# Designing a minibinder against methionine synthase

The target is methionine synthase from Sporomusaceae, possibly a single domain of the protein. The binding site lies mostly on helices, where exposed hydrophobic side chains are bordered by charged residues and loops.

Target sequence: MLKVQKMLVGAMARLDDAMVLNLVKQGLQMGINPYVLLEEVRAGTERVGELYNKGEYFLSDLIMAAEIFKDVLEMVSKVSKGKNRTTPLVSPYSPVIFGTVENDIHDIGKNITIGILRYSGFSVWDLGVDVPAAAFVEAAKRCQSRIICLTGLITESYDSMKKTVQLLDEAGLRGRMTLIIGGLVNEVVRQYTGADYWSTDCRKVLELCRTISTGNEMKAQSL

The binder is a three-helix miniprotein of 63 residues.

Starting sequence: MSREELREKAIEILRLFIAIARSEAERRSELRRELRRAMRELRREVGDEGMREFDEIFRELVR

In silico complex, binder last:
Amino acid sequence: MLKVQKMLVGAMARLDDAMVLNLVKQGLQMGINPYVLLEEVRAGTERVGELYNKGEYFLSDLIMAAEIFKDVLEMVSKVSKGKNRTTPLVSPYSPVIFGTVENDIHDIGKNITIGILRYSGFSVWDLGVDVPAAAFVEAAKRCQSRIICLTGLITESYDSMKKTVQLLDEAGLRGRMTLIIGGLVNEVVRQYTGADYWSTDCRKVLELCRTISTGNEMKAQSL
Amino acid sequence: MSREELREKAIEILRLFIAIARSEAERRSELRRELRRAMRELRREVGDEGMREFDEIFRELVR
């Protein structure tokens, strides 16, 4: 029903988790396509992102949105398993490859960023932590991803990032990959590692990924 | 609330994140609900200005 869908966008924008979950449940009981419900929740997350960009919402609000979305996704996934014709409710785009580089085990910031990417419609292949350069190359070969995100929070990570970039280049993949580094990084680290972009803000990583996916690299450079 | 008290809250919230990451699927929904309740209660107590300070502290902890 259209009323449920309109209310769902609003409830999600307000981070009203009880209302969001109740509306999703009602929509599923009414036979609304689970993918449609998920897209309405994603539309609400766009408003959350706008409020964050205006300074009216904070990182904690992005986290709230990601956690609500995960509960919605789990509800929708249960219904999808019960229907033979329901396809996986994931982005049709290549996944974003994401990992904490070799010799680094920090994952909290990575997991927050991945959650935000996922509620915004990206399929993310999370390789975990302490990920060897070769594993990034293998993932890039298997999924034909155009975006790799590398996280690192210690000095040893910068060399691991550089090694990962070099190995992607040696494998002939550098030209089709956009490399974003995150964590405790800056422009000096970006130049040292050979990455295309850097960000310490999970929302800016999302904006970069969107811009790259739409083919607007000029705008991505200005972010 | 003092900055020390905000840091204690930030550590508690971080522990919930870690617990969610380590938990089975059934427990994750319950823990996410607890996380959301804790964050909502904090916002009620400290208001927008307090949440800005919390955000700065939390960013340092998860960096």

In the starting model, the binder's first helix rests on target Ile63, Ile108 and Ile112. Its second crosses target Met64 and pairs arginines with nearby acidic residues, while its third runs from target Phe58 and Leu59 toward target Ile108. Below, target residues are always marked as such, and all others belong to the binder.

Every structure and binding outcome here comes from a computed prediction of the interface, with nothing measured. Each mutant is made from and compared with the working design, the best so far, which at first is the starting sequence.

## The third helix and the acidic rim

Does Arg59 to Glu raise predicted binding? It doesn't; it lowers it. On the third helix, Arg59 hydrogen-bonds to target Tyr52 and lies against target Leu59. Glutamate keeps the leucine contact, but loses the hydrogen bond and brings a negative charge near target Asp201. Both effects plausibly contribute.

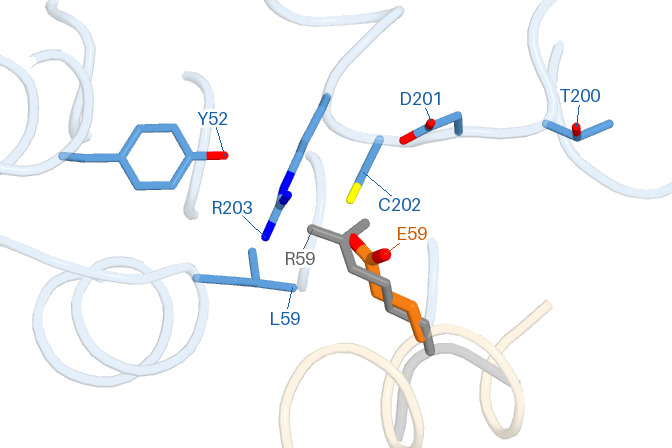
Arg59 to Glu, with the old side chain gray, the new one orange, and target residues including Tyr52, Leu59 and Asp201 blue. Dashes in these pictures mark polar contacts in a single prediction; the text follows the consensus of the predictions, so the two can differ.

Would Arg28 to Tyr count as an affinity-maturing substitution? No, it sharply erodes predicted affinity. Arg28, on the second helix, only grazes target Glu74, yet with tyrosine the binder cannot be placed reliably. A positive charge may suit this acidic rim, though so light a contact does not explain so large a loss.

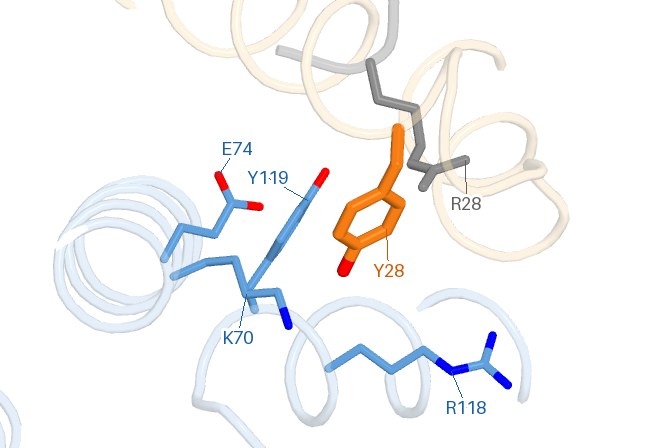
Arg28 to Tyr near target Lys70, Glu74, Arg118 and Tyr119.

Which way does modelled affinity move with Phe58 to Tyr? Downward. Either ring reaches from the third helix to target Ile63. Elsewhere, Asp48 gains target Phe58, but Leu14 and Val62 leave target Ile108, and Phe17 leaves target Ile112. The added hydroxyl may sit poorly in these hydrophobic surroundings and disturb neighbouring packing.

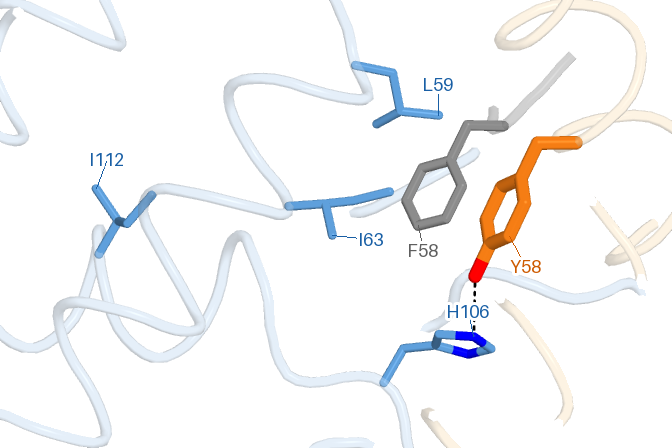
Binder Phe58 to Tyr among target Leu59, Ile63, His106 and Ile112.

Would you expect Phe54 to Ala to loosen the binder's hold? Yes, the predicted hold loosens greatly. This third-helix ring just brushes target Ser60, but without it no dependable binding arrangement emerges. Phenylalanine may support the binder's own helical bundle, a role that target contacts would not reveal.

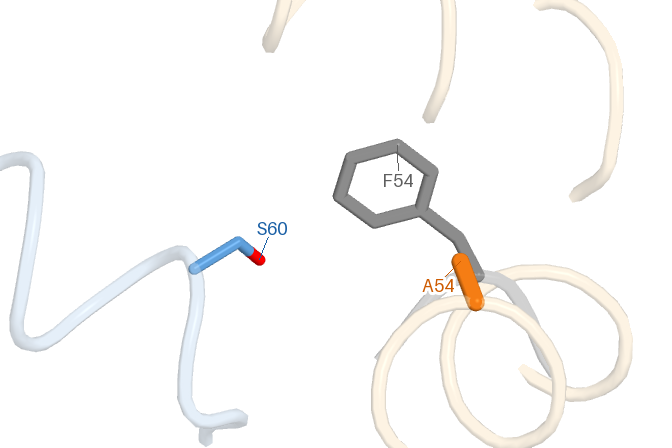
Phe54 to Ala beside target Ser60.

## Around target Phe58 and the isoleucine patch

Would Met51 to Thr be likely to compromise the hold? Yes, it is predicted to weaken. Both third-helix side chains touch target Phe58. Although Arg40 and Asp48 pick up contacts, Leu14, Phe17 and Met39 lose target Ile108, Ile112 and Met64, respectively. Short, branched threonine suits helices less well than methionine and may alter how the binder sits.

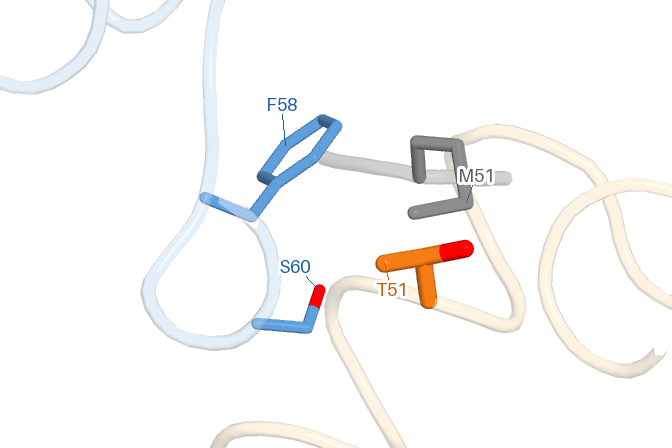
Met51 to Thr beside target Phe58 and Ser60.

How do Leu14 to Ala, Ser29 to Pro and Arg52 to Lys together change binding? They erode predicted binding severely. On the first helix, Ala14 loses leucine's contact with target Ile108. On the second, Pro29 skims target Asp17, where serine skimmed target Asp71 and Glu74. On the third, Lys52 scarcely reaches target Phe58, against which arginine rested. The binder shifts, shedding further hydrophobic contacts. Proline can disrupt a helix, but no single substitution can be blamed here.

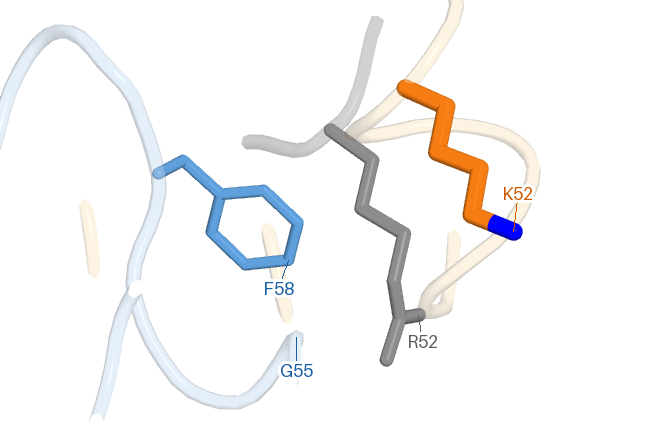
Arg52 to Lys beside target Gly55 and Phe58.

Does Val62 to Leu raise binding? No, computed binding falls. Near the end of the third helix, valine nestles against target Ile108 and Ile112, whereas leucine finds no lasting partner. Phe17 also trades target Ile112 for target Glu67. Since both side chains are hydrophobic, the preference probably reflects valine's compact shape.

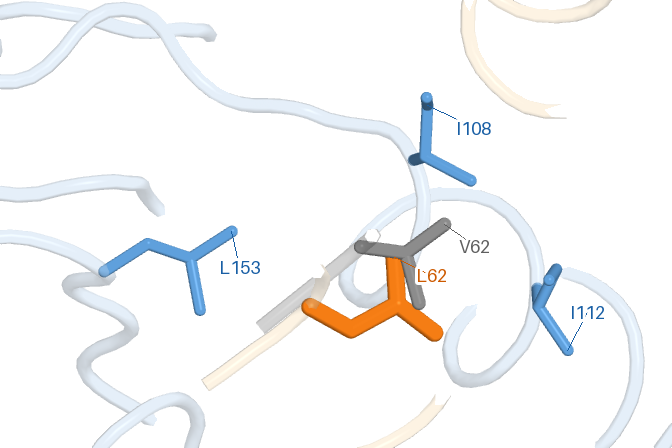
Val62 to Leu near target Ile108, Ile112 and Leu153.

Would Met51 to Arg mature affinity? No, predicted affinity drops steeply. Arginine still lies against target Phe58, and Asp48 and Phe54 gain contacts while Leu14 loses target Ile108. These changes hardly explain the size of the drop. Together with threonine, arginine suggests that this position prefers a nonpolar side chain.

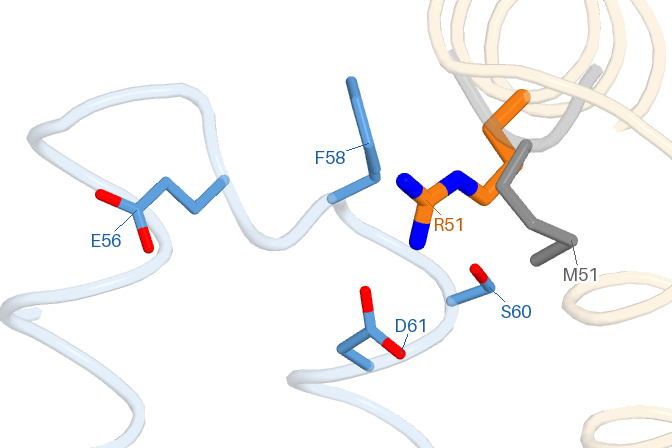
Met51 to Arg near target Glu56, Phe58, Ser60 and Asp61.

Where does predicted affinity go with Phe17 to Tyr? It stays about where it is. The first-helix ring keeps target Ile63 and Ile112 and adds target Glu67. Arg43 and Val62 also gain hydrogen bonds to the target's backbone. The hydroxyl appears tolerated, but added contacts need not mean improvement, and the working design keeps phenylalanine.

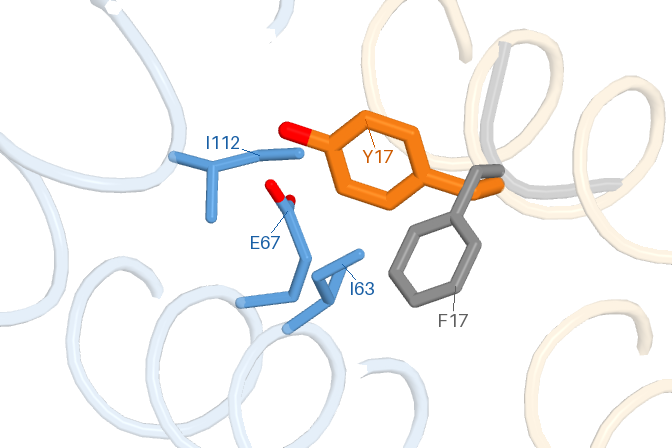
Phe17 to Tyr near target Ile63, Glu67 and Ile112, with the old binder laid onto the new pose.

Would you expect Phe54 to Leu to loosen the hold? Yes, and by a wide margin in the prediction. As with alanine, a model in which the ring brushes target Ser60 gives way to an uncertain placement. Hydrophobicity alone seems insufficient, so the size or flatness of an aromatic ring may matter.

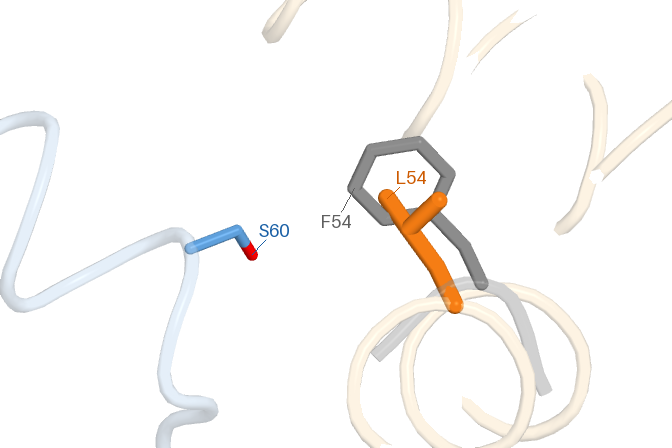
Phe54 to Leu beside target Ser60.

Is Val62 to Tyr likely to compromise the hold? Yes, the modelled hold is much weaker. Tyrosine meets target Ile105 and His106 in place of target Ile108 and Ile112, and Leu14 and Phe17 lose their contacts with that pair too. Both larger replacements for valine thus leave the patch, which suggests limited room.

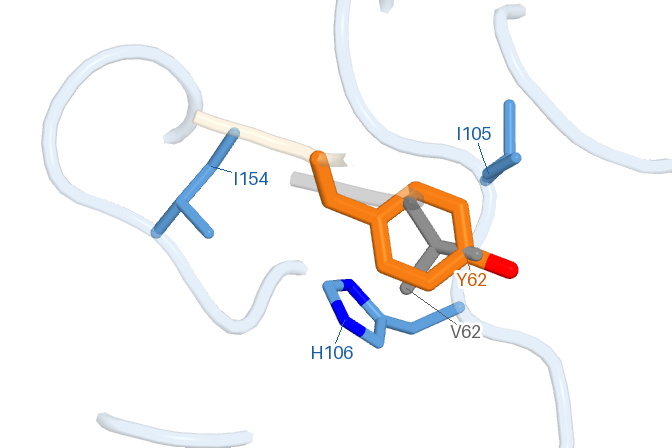
Val62 to Tyr near target Ile105, His106 and Ile154, with the old binder overlaid on the new pose.

## The face around target Met64 and its flanking loops

What do Arg32 to Val, Phe54 to Tyr and Phe58 to Met together do to binding? They leave predicted binding roughly as it is. On the second helix, Arg32 lies along target Glu67 and Lys70 and forms salt bridges with target Asp71 and Glu74. In the shifted mutant, Val32 meets target Asp17 and Met64 instead. Tyr54 hydrogen-bonds to target Ser60, while Met58 gives up target Ile63 and only skims target Leu59 and Ser60. Gains and losses may cancel, and none of these substitutions is kept.

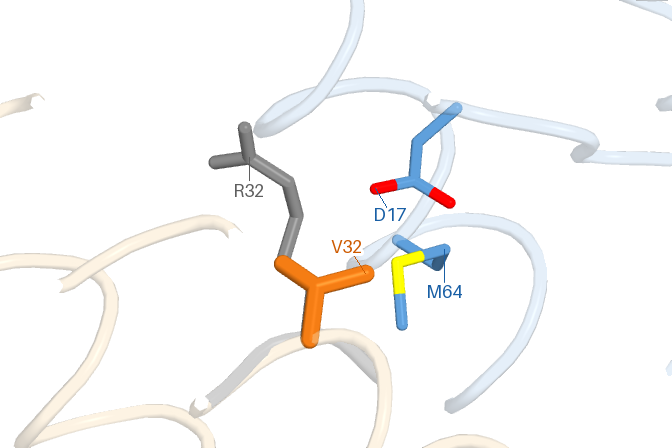
Arg32 to Val near target Asp17 and Met64, with the old binder laid onto the new pose.

Do Arg32 to Lys, Asp48 to Gln and Arg59 to Leu raise binding? They don't; computed binding is essentially flat. The binder shifts again, and Lys32 reaches target Asp17 and Met64 while retaining a salt bridge to target Asp71. On the third helix, Gln48 hydrogen-bonds to the backbone of target Gly55, where aspartate merely grazed target Phe58. The new leucine loses the hydrogen bond to target Tyr52 but touches target Leu59 and Asp201. Being neutral, it may be easier to accommodate than glutamate, although its companions could mask a cost. The working design is unchanged.

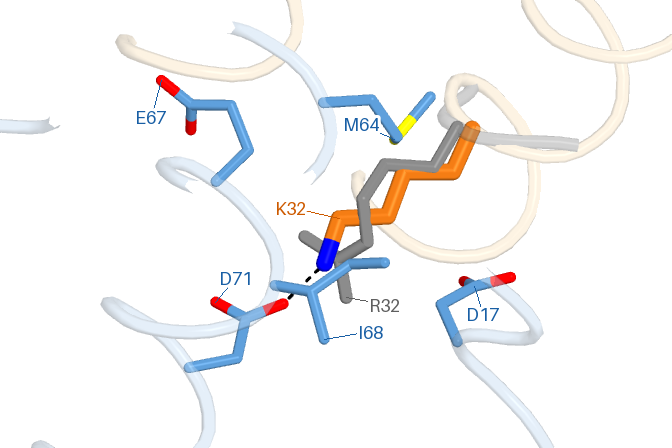
Arg32 to Lys near target Asp17, Met64 and Asp71, with the old binder overlaid on the new pose.

Is Arg63 to Glu an affinity-maturing substitution? No, it erodes predicted affinity heavily. The binder's terminal arginine lightly touches target Leu153, and glutamate adds only glancing contacts with target Gly183 and Leu184. The contacts leave the loss unexplained, though reversing a charge in the neighbourhood of target Asp201 may be unfavorable.

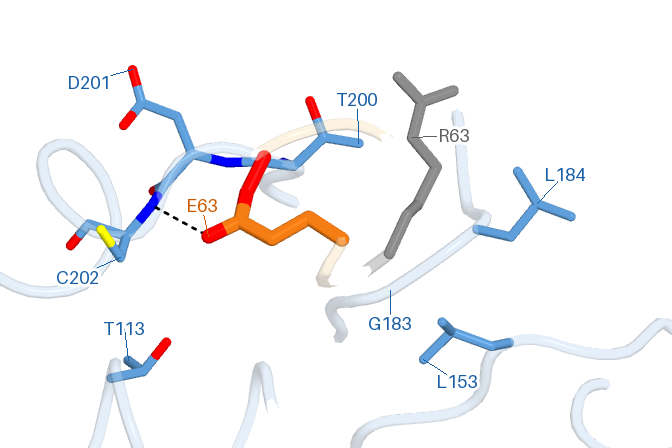
Arg63 to Glu near target Leu153, Gly183, Leu184 and Asp201.

Which way does predicted affinity move with Asp55 to Glu? Upward. Both acids, on the third helix, rest against target Phe58 and Leu59 and hydrogen-bond to the latter's backbone. The binder as a whole moves, however. Phe17 leaves target Ile112 and gains target Ser60 and Met64, Ile20 reaches target Glu67, and Arg32 leaves target Glu67 and Lys70. The longer side chain may permit a better seating while preserving its hydrogen bond. This mutant becomes the working design.

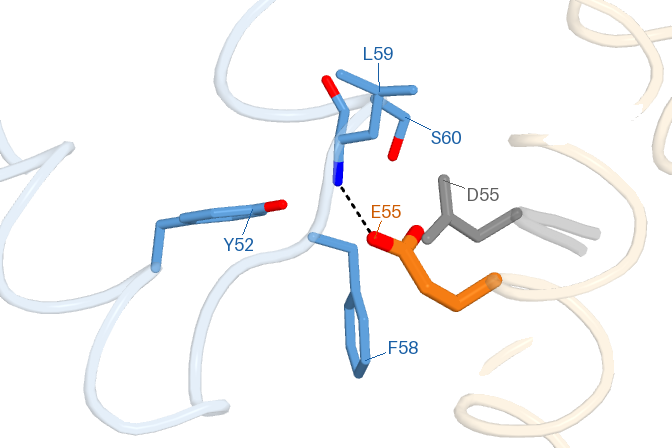
Asp55 to Glu among target Tyr52, Phe58, Leu59 and Ser60.

Would you expect Arg32 to Phe, Arg52 to Phe and Glu55 to Asp to loosen the hold? No, they are predicted to tighten it. In the working design, Arg32 touches target Asp17 and Met64 and forms salt bridges with target Asp17 and Asp71. Phe32 gives up the bridges but spreads across target Asp17, Met64, Glu67 and Ile68. Arg52 has no steady partner, whereas Phe52 covers target Gly55 and Phe58. The restored Asp55 keeps target Phe58 and the backbone hydrogen bond to target Leu59, though it no longer packs against that leucine. Arg28 also swaps a salt bridge with target Glu74 for one with target Glu67.

Burying nonpolar surface under the two rings is a plausible source of the gain, but neither ring is tested alone. All three substitutions carry forward.

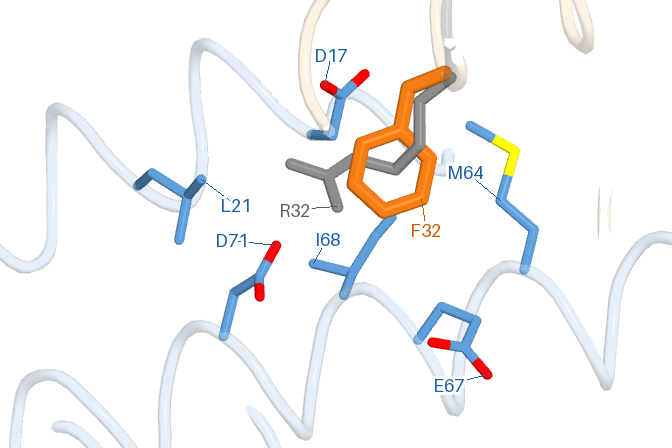
Arg32 to Phe among target Asp17, Leu21, Met64, Glu67, Ile68 and Asp71.

Would Asp48 to Leu compromise the hold? Probably not; the predicted hold stays about the same. Aspartate has no consistent target contact here, while leucine reaches target Phe58. With Met51, Phe52 and Asp55 already around that ring, another neighbour may add little. The working design keeps aspartate.

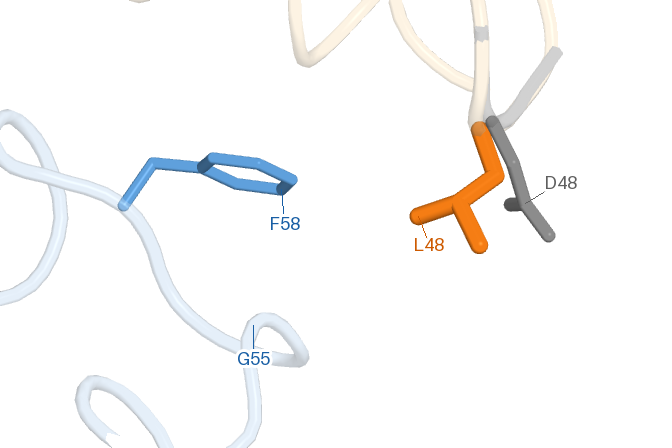
Asp48 to Leu beside target Gly55 and Phe58.

## The whole interface

The best design overall differs from the start by Arg32 to Phe and Arg52 to Phe, with position 55 back at aspartate. It is predicted to bind far better than the starting design, and its interface is modelled with confidence.

Final sequence: MSREELREKAIEILRLFIAIARSEAERRSELFRELRRAMRELRREVGDEGMFEFDEIFRELVR

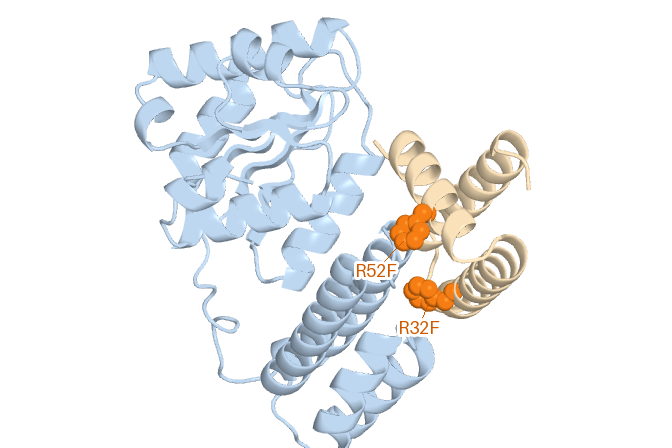
The final complex, with the target pale blue, the binder pale orange, and side chains that differ from the start as orange spheres.

The predictions favor hydrophobic cover over three parts of this target. Phe17, Phe32, Leu35, Met39 and Phe58 cover the helical face around target Ser60, Ile63 and Met64. Met51 and Phe52 lie against target Phe58, and compact Val62 fits target Ile108 and Ile112. Polar contacts border this packing: an acid at position 55 bonds to the backbone of target Leu59, Arg28 pairs with target Glu67 and Asp71, and Arg59 engages target Tyr52 and Asp201.

The predictions also favor keeping an aromatic ring at position 54, despite its slight contact with the target, and they tolerate tyrosine at 17 and leucine at 48. They argue against glutamate at 59 or 63, tyrosine at 28 or 58, polar or charged replacements for Met51, and bulkier side chains in place of Val62.